# What does a DUF2442 domain ask of an antibody?

A tryptophan sits in a helix at this site on a DUF2442 domain-containing protein, with aspartates close by and a loop of lysines and glutamates just before it. The binder is an antibody Fv.

Target sequence: MNEITLTITFVDGTSLEVNTSAGDVVKWEAYFDLGIDKLEKATHLLYLAWLAVKRLKKTGEEFDGWVDLVSTVGVSDPKA

Starting Fv: VH: EVQLQQSGPELVKPGASVKVSCKASGYDFTKFPMYWVKQNHGESLEWIAYIRIKKDKIFYNQKFQGKATVTLDKSSSTAFMHLNSLTSEDSAVYYCARAGIQIDFWGQGTLVTVSA VL: QAVVTQESALTTSPGETVTLTCRSSTGAIADDYSVNWVQEKPDHLFSGLIGVLGGANPGVPARFSGSLTGDKAVLTITGAQTEDEAIYFCALRSNKRYVFGGGTKLTVL

The predicted pose of the binder on its target:
């Protein structure tokens, strides 16, 4: 199972790197009713990031509230 | 520099209302949610309200529903908390706090004293 | 609804490492909450020390660190200073709520 590393920058300028899990992808696919290969929108990436951050206990916020705290999210090189 | 400047102390009679202000500077007021917090007897802390300023959404702790009302003036980067029907149990210091992913900056506090 | 429990008081000396703990009455903190640590210095000077990401907030001395394991959150001060004498609140943030512990008074002698 390949993990994807995401870098999240919050509105306060702090940042966090998280690795996705197979469980995150399963929840993402269930939520959008899409295969992960159809990840195309910024919202798609933000939701995947939120799933990972939530699983890692790095937020108590629901997705809608958490997104307001985020400035950017990006995919990082997994070999970096 | 990030600052939250609150209005000065209030001495009021039971049954009156008070309006506490919190003026933000040094950051984009609308990008950060805010908490209002009560400090009882100089010790215990209770959250009053959580404000998603960008969305104009305000959530109250059930304990303070009907007691506290928050309003916003985005043009002046100011939040207001109105406390009504005051009793001696409302005598406390009230704070606003910036609530990004981390709750980092607090106002200096506003002392509200309810005295007969 | 959750009750957040902290030590009421701790005493340490300059240069010592001290740990403050925080527990929730509703079970494991890590499952439902993010944890913040807040310092109250004299004259109602509140500042956030440690956010949910575990590191010190900008401008906070590096001697402050936080960790979260199972059913407890821990604030560690590595090499306590006399200016660290303060009240330290654990605050649990969940779905709009922000629930405070009773605070730990740290004395540095």
């Amino acid at each position: 199972m390949n993990e994807i590393t995401l870098t999240i920058t919050f509105v306060d300028g702090t940042s966090l790197e998280v690795n996705t899990s197979a469980g995150d992808v399963v929840k993402w696919e269930a939520y959008f009713d899409l295969g992960i290969d159809k990840l195309e929108k910024a919202t798609h990436l933000l939701y995947l990031a939120w799933l990972a951050v939530k699983r890692l206990k790095k937020t108590g916020e629901e997705f809608d509230g958490w997104v307001d705290l985020v400035s950017t999210v990006g995919v990082s090189d997994p070999k970096a | 520099e990030v600052q939250l400047q609150q209005s000065g102390p209030e001495l009021v009679k039971p049954g009156a209302s008070v309006k506490v202000s919190c003026k933000a500077s040094g950051y984009d007021f609308t990008k950060f949610p805010m908490y209002w917090v009560k400090q009882n007897h100089g010790e215990s802390l209770e959250w009053i309200a959580y404000i998603r300023i960008k969305k104009d959404k305000i959530f109250y702790n059930q304990k303070f529903q009907g007691k506290a009302t928050v309003t916003l003036d985005k043009s002046s980067s100011t939040a207001f908390m109105h406390l009504n029907s005051l009793t001696s149990e409302d005598s406390a210091v009230y704070y606003c706090a910036r609530a990004g992913i981390q709750i980092d900056f607090w106002g200096q506090g506003t002392l509200v004293t309810v005295s007969a | 609804q959750a009750v957040v429990t902290q030590e009421s008081a701790l005493t340490t000396s300059p240069g010592e490492t001290v740990t403050l703990t925080c527990r929730s009455s509703t079970g494991a903190i890590a499952d439902d909450y993010s944890v913040n640590w807040v310092q109250e210095k004299p004259d109602h000077l509140f500042s956030g020390l440690i956010g949910v990401l575990g590191g010190a907030n900008p401008g906070v001395p590096a001697r402050f660190s936080g960790s979260l394991t199972g059913d407890k959150a821990v604030l560690t001060i590595t090499g306590a200073q006399t200016e660290d004498e303060a009240i330290y609140f654990c605050a649990l943030r969940s779905n709009k709520r922000y629930v405070f512990g009773g605070g730990t008074k740290l004395t540095v002698l």

Binder residues are marked VH or VL, and unmarked residues belong to the target. Numbering runs sequentially along each chain and follows no antibody scheme. All structures and binding outcomes here are computed, not measured. Each step makes one mutation in the baseline, the best design so far.

## 1. VH K55R

Is VH K55R predicted to gain or lose affinity?

It is predicted to gain, and becomes the baseline. Arginine keeps this CDR-H2 position's salt bridge to Asp68 in the helix, while VH Lys54 also pairs with Asp68 and VL Pro58 meets Thr14. VL Asp31 loses its salt bridge to Lys57. More positive charge around Asp68 may explain the gain.

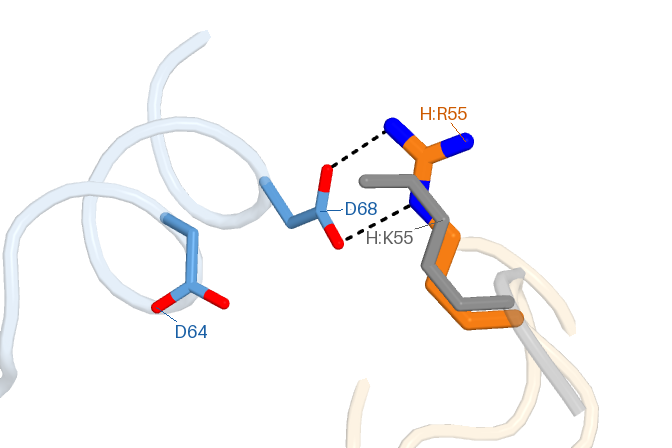
VH K55R beside Asp64 and Asp68, with the old side chain gray, the new one orange and target residues blue. In every panel, a dashed line is a polar contact in that particular model; a bond that most other predictions lack is treated as absent in the text.

## 2. VH P33H

In what direction, if any, does VH P33H move binding?

Upward, by prediction, so it is carried forward. In CDR-H1, proline rests against Leu69; histidine also lies against Gly65 and hydrogen-bonds to its backbone, which glycine plausibly leaves accessible. VH Arg52 trades its salt bridges with Asp64 and Asp68 for a pairing with Glu62 and contact with Gly65.

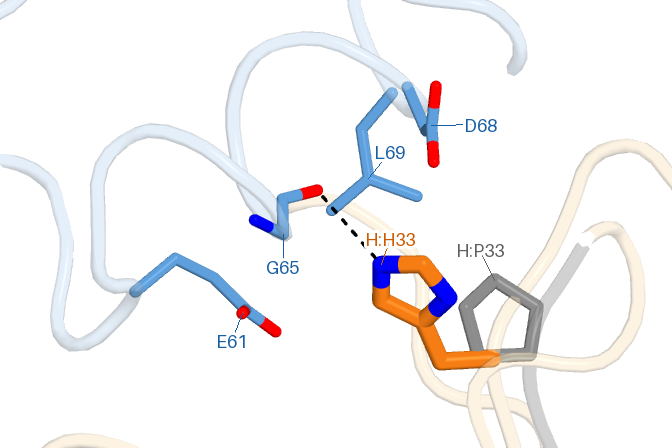
VH P33H with the target's Glu61, Gly65, Asp68 and Leu69.

## 3. VH Y50K

Is the VH Y50K variant expected to bind less or more avidly than the baseline?

Less avidly, as modelled, so tyrosine stays. Its hydrogen bond from CDR-H2 to Glu61 becomes a salt bridge, but VH Arg52 and VL Lys96 release Glu62, and VL Asn95 loses its backbone hydrogen bond with Gly60. Lysine may unsettle the fit along this target loop.

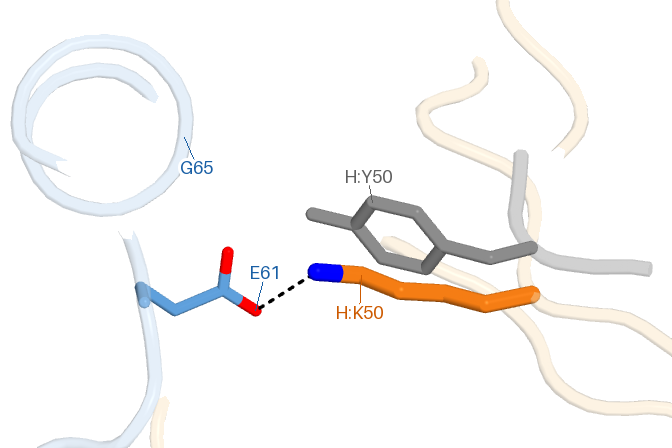
VH Y50K near Glu61 and Gly65.

## 4. VL K96R

What's the verdict on VL K96R?

Neutral: predicted binding is about unchanged, and the baseline stands. Either side chain forms a salt bridge from CDR-L3 to Glu62, suggesting that the shape of the charged group matters little here.

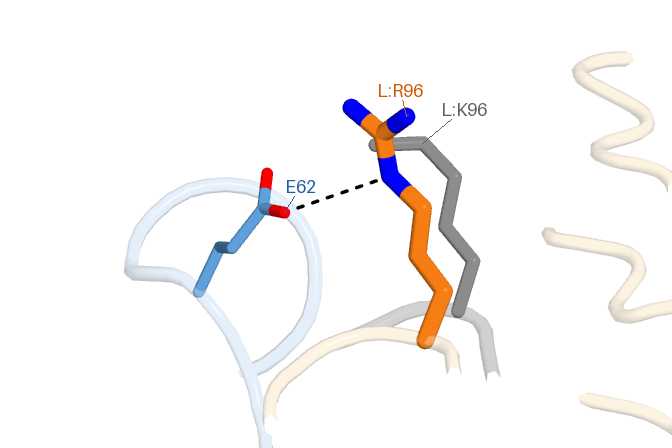
VL K96R beside Glu62.

## 5. VH H33V

Does the modelled Fv bind better with VH H33V?

No, it is predicted to bind worse, and histidine stays. Valine only grazes Glu61 and Leu69, and its short, nonpolar side chain cannot hydrogen-bond to Gly65. VH Arg52 returns to Asp64 and Asp68, as with proline, hinting that histidine helps position it.

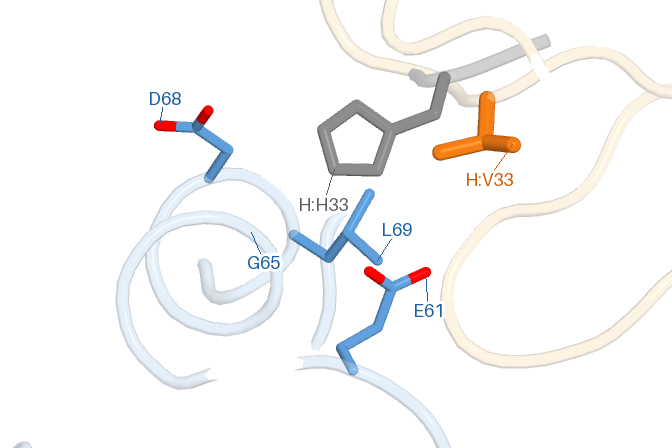
VH H33V among Glu61, Gly65, Asp68 and Leu69.

## 6. VL N95D

Is affinity expected to rise or fall with VL N95D?

Likely neither, so the baseline is kept. This CDR-L3 residue retains its backbone hydrogen bond with Gly60 and now touches Glu62, but brings negative charge near Glu61. VH Arg52 and VL Lys96 lose their salt bridges to Glu62, which therefore seem dispensable in this variant.

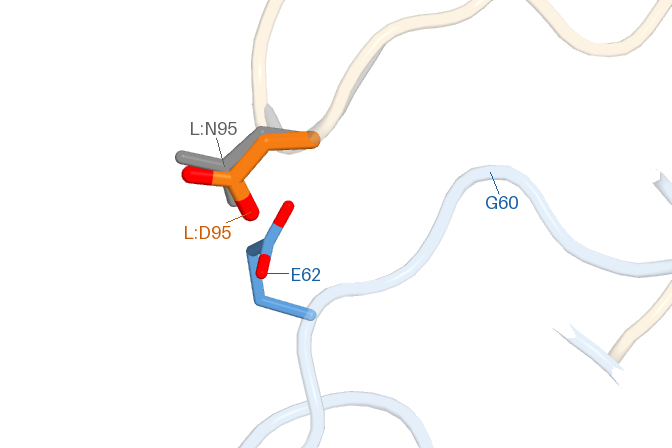
VL N95D with Gly60 and Glu62.

## 7. VL R93Q

Which way, if any, does VL R93Q shift binding?

Computed binding stays put, as does the baseline. In CDR-L3, glutamine replaces the salt bridge to Glu61 with a hydrogen bond and leans on Gly60. VL Ser34 gains hydrogen bonds to the backbone of Lys57 and Thr59, which may help offset the lost charge pairing.

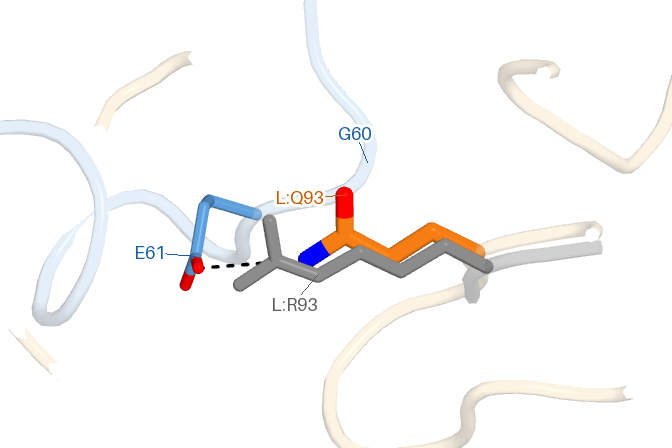
VL R93Q beside Gly60 and Glu61.

## 8. VL L53I

Does the modelled Fv hold its target less or more avidly with VL L53I?

About equally, by prediction, and leucine remains. This CDR-L2 leucine touches Leu16 and makes a backbone hydrogen bond to Lys58, whereas isoleucine merely brushes Lys58. Those contacts may be minor, or closer contact between VH Lys54 and Asp68 may compensate.

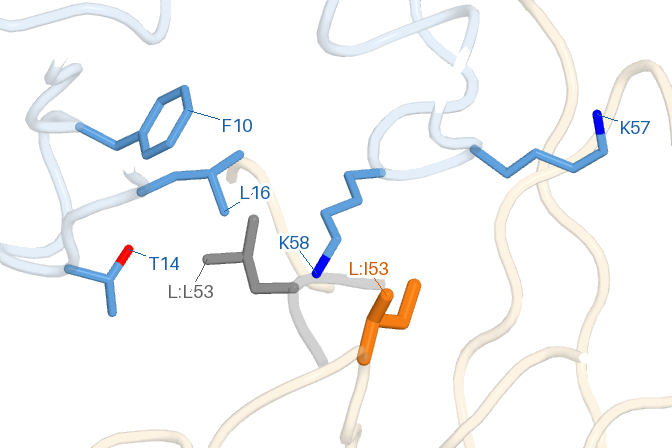
VL L53I with Phe10, Thr14, Leu16, Lys57 and Lys58.

## 9. VL S34A

How does VL S34A fare?

Modelled binding is essentially unchanged, and the mutation is not kept. Serine and alanine both sit against Thr59 from CDR-L1, so the hydroxyl appears to add little in the baseline.

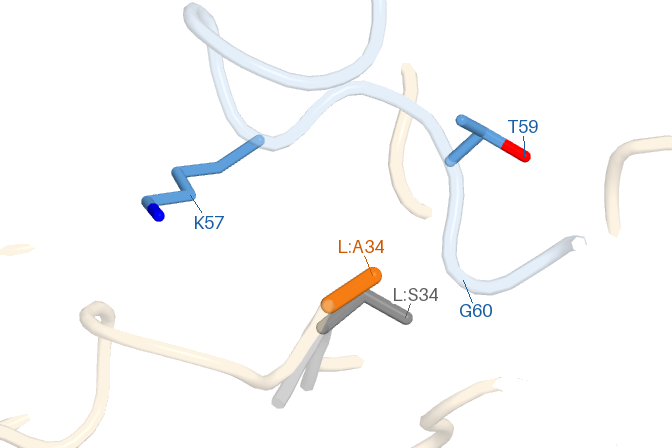
VL S34A near Lys57, Thr59 and Gly60.

## 10. VH H33K

Is computed binding better with VH H33K?

No, it is predicted to be far worse, and histidine stays. Lysine keeps the Gly65 hydrogen bond, still touches Gly65 and Leu69, and even adds a salt bridge to Asp68. However, VH Arg52 leaves Glu62 and Gly65. Another positive charge may crowd the basic CDR-H2 loop, though the contacts do not explain so large a loss.

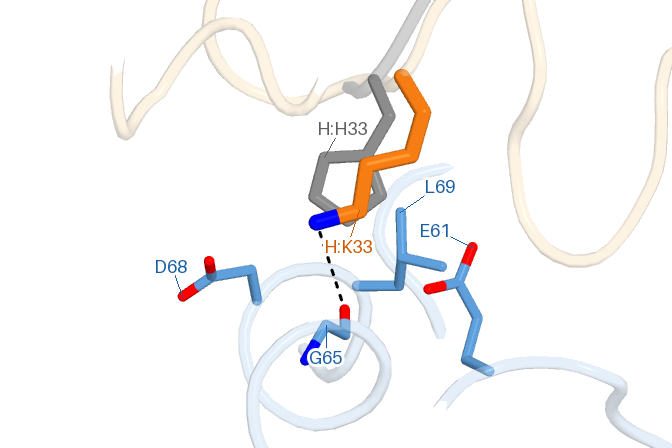
VH H33K with Glu61, Gly65, Asp68 and Leu69.

## 11. VH A99Q

Should VH A99Q be expected to gain or lose affinity?

Neither; affinity is expected to hold, and the baseline is unchanged. This CDR-H3 alanine scarcely reaches Leu69, and glutamine only skims Leu69 and Glu61. The longer polar side chain finds no firm partner on the target.

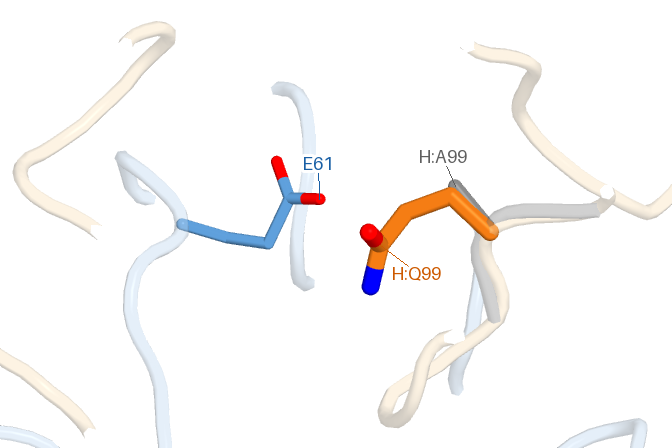
VH A99Q near Glu61.

## 12. VH G100I

Where, if anywhere, does VH G100I take binding?

Downward in the prediction, so glycine is retained. Glycine hardly meets Leu69, while isoleucine presses against Leu69 and Asp12. The added contact does not itself explain the loss; a branched, hydrophobic side chain may strain CDR-H3 or sit poorly beside the charged aspartate.

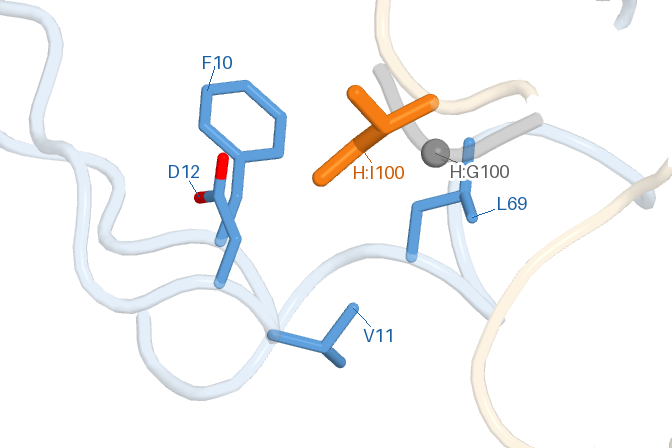
VH G100I with Phe10, Val11, Asp12 and Leu69.

## 13. VH I101V

Is the VH I101V variant predicted to be a less or more avid binder?

It is computed to be about as avid, and the baseline stands. Valine preserves the hydrophobic contact between CDR-H3 and Phe10 on a target strand, so isoleucine's extra carbon seems unnecessary.

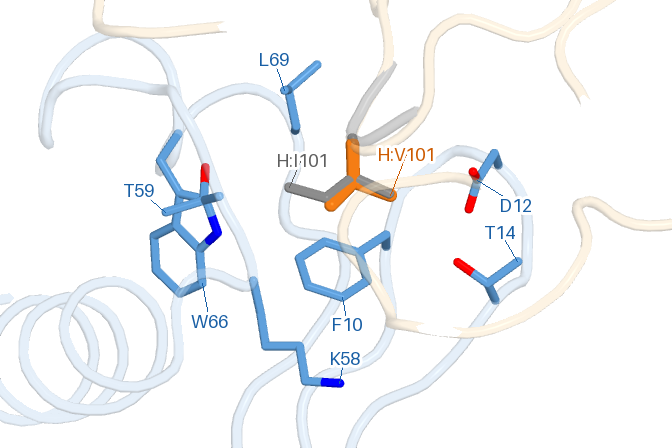
VH I101V amid target residues including Phe10, Trp66 and Leu69.

## 14. VH F32Y

What is the verdict on VH F32Y?

Neutral for predicted binding, so phenylalanine stays. Either ring lies against Val11 and Asp12 from CDR-H1. Tyrosine adds hydrogen bonds to their backbone, but these may only repay the cost of taking its hydroxyl out of water.

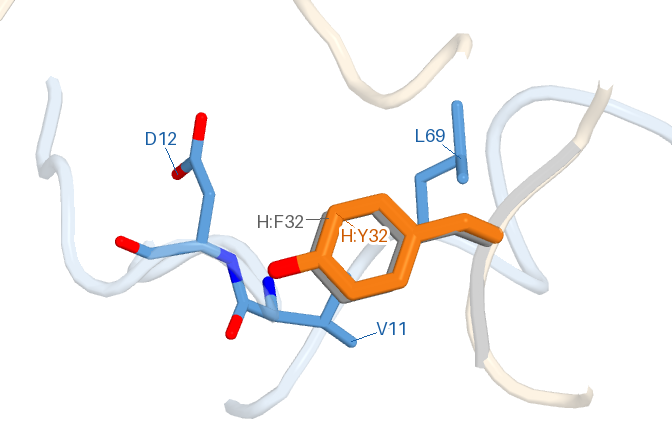
VH F32Y beside Val11, Asp12 and Leu69.

## 15. VH F32S

Is VH F32S expected to make the Fv bind better?

No, modelled binding is worse, and the mutation is dropped. Serine loses contact with Val11 and Asp12 and only brushes Leu69. Since tyrosine is tolerated, the likely need is a large ring that covers this target loop.

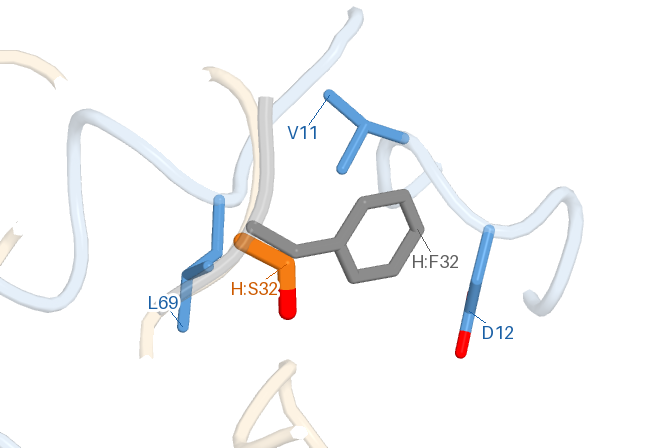
VH F32S with Val11, Asp12 and Leu69.

## 16. VL S94D

Is VL S94D predicted to raise or lower affinity?

Neither is expected, and the baseline is retained. Serine and aspartate alike make only glancing contact with Gly60, so this CDR-L3 side chain is probably too peripheral for the new charge to matter.

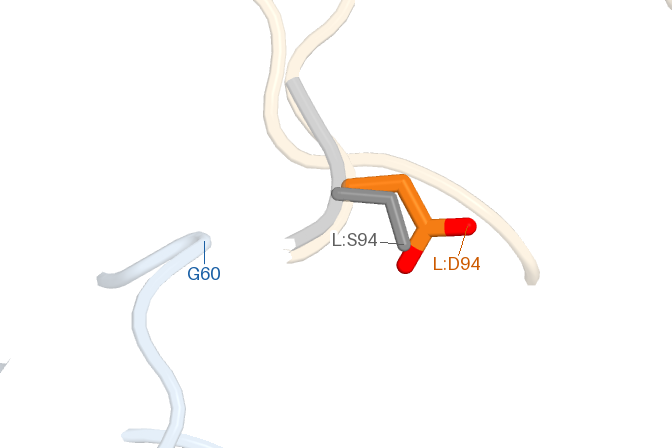
VL S94D near Gly60.

## Which design comes out best?

The best design carries VH P33H/K55R. It is predicted to bind far better than the starting Fv, and its interface is modelled with confidence.

Final Fv: VH: EVQLQQSGPELVKPGASVKVSCKASGYDFTKFHMYWVKQNHGESLEWIAYIRIKRDKIFYNQKFQGKATVTLDKSSSTAFMHLNSLTSEDSAVYYCARAGIQIDFWGQGTLVTVSA VL: QAVVTQESALTTSPGETVTLTCRSSTGAIADDYSVNWVQEKPDHLFSGLIGVLGGANPGVPARFSGSLTGDKAVLTITGAQTEDEAIYFCALRSNKRYVFGGGTKLTVL

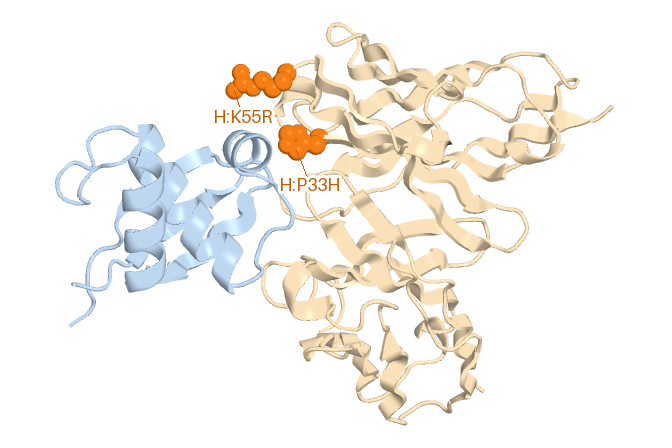
The final complex, with the target pale blue, the binder pale orange and side chains that differ from the start as orange spheres.

## What does this target want from a binder?

Along the helix, the predictions favor VH His33 against Gly65 and Leu69, VH Arg52 also against Gly65, and the basic VH Lys54 and VH Arg55 paired with Asp68. Nearby, they favor an aromatic ring at VH 32 over Val11 and Asp12, and glycine at VH 100. Isoleucine or valine serves at VH 101 against Phe10.

At the charged loop, they favor VH Tyr50 hydrogen-bonded to Glu61. VL lines this loop from Lys57 to Glu62, partly through backbone hydrogen bonds, and tolerates each single mutation tried there.

The predictions disfavor proline, valine and especially lysine at VH 33, as well as lysine at VH 50, serine at VH 32 and isoleucine at VH 100. Although the site is rich in acidic residues, a new salt bridge can accompany weaker predicted binding, so added charge is best judged together with what it displaces.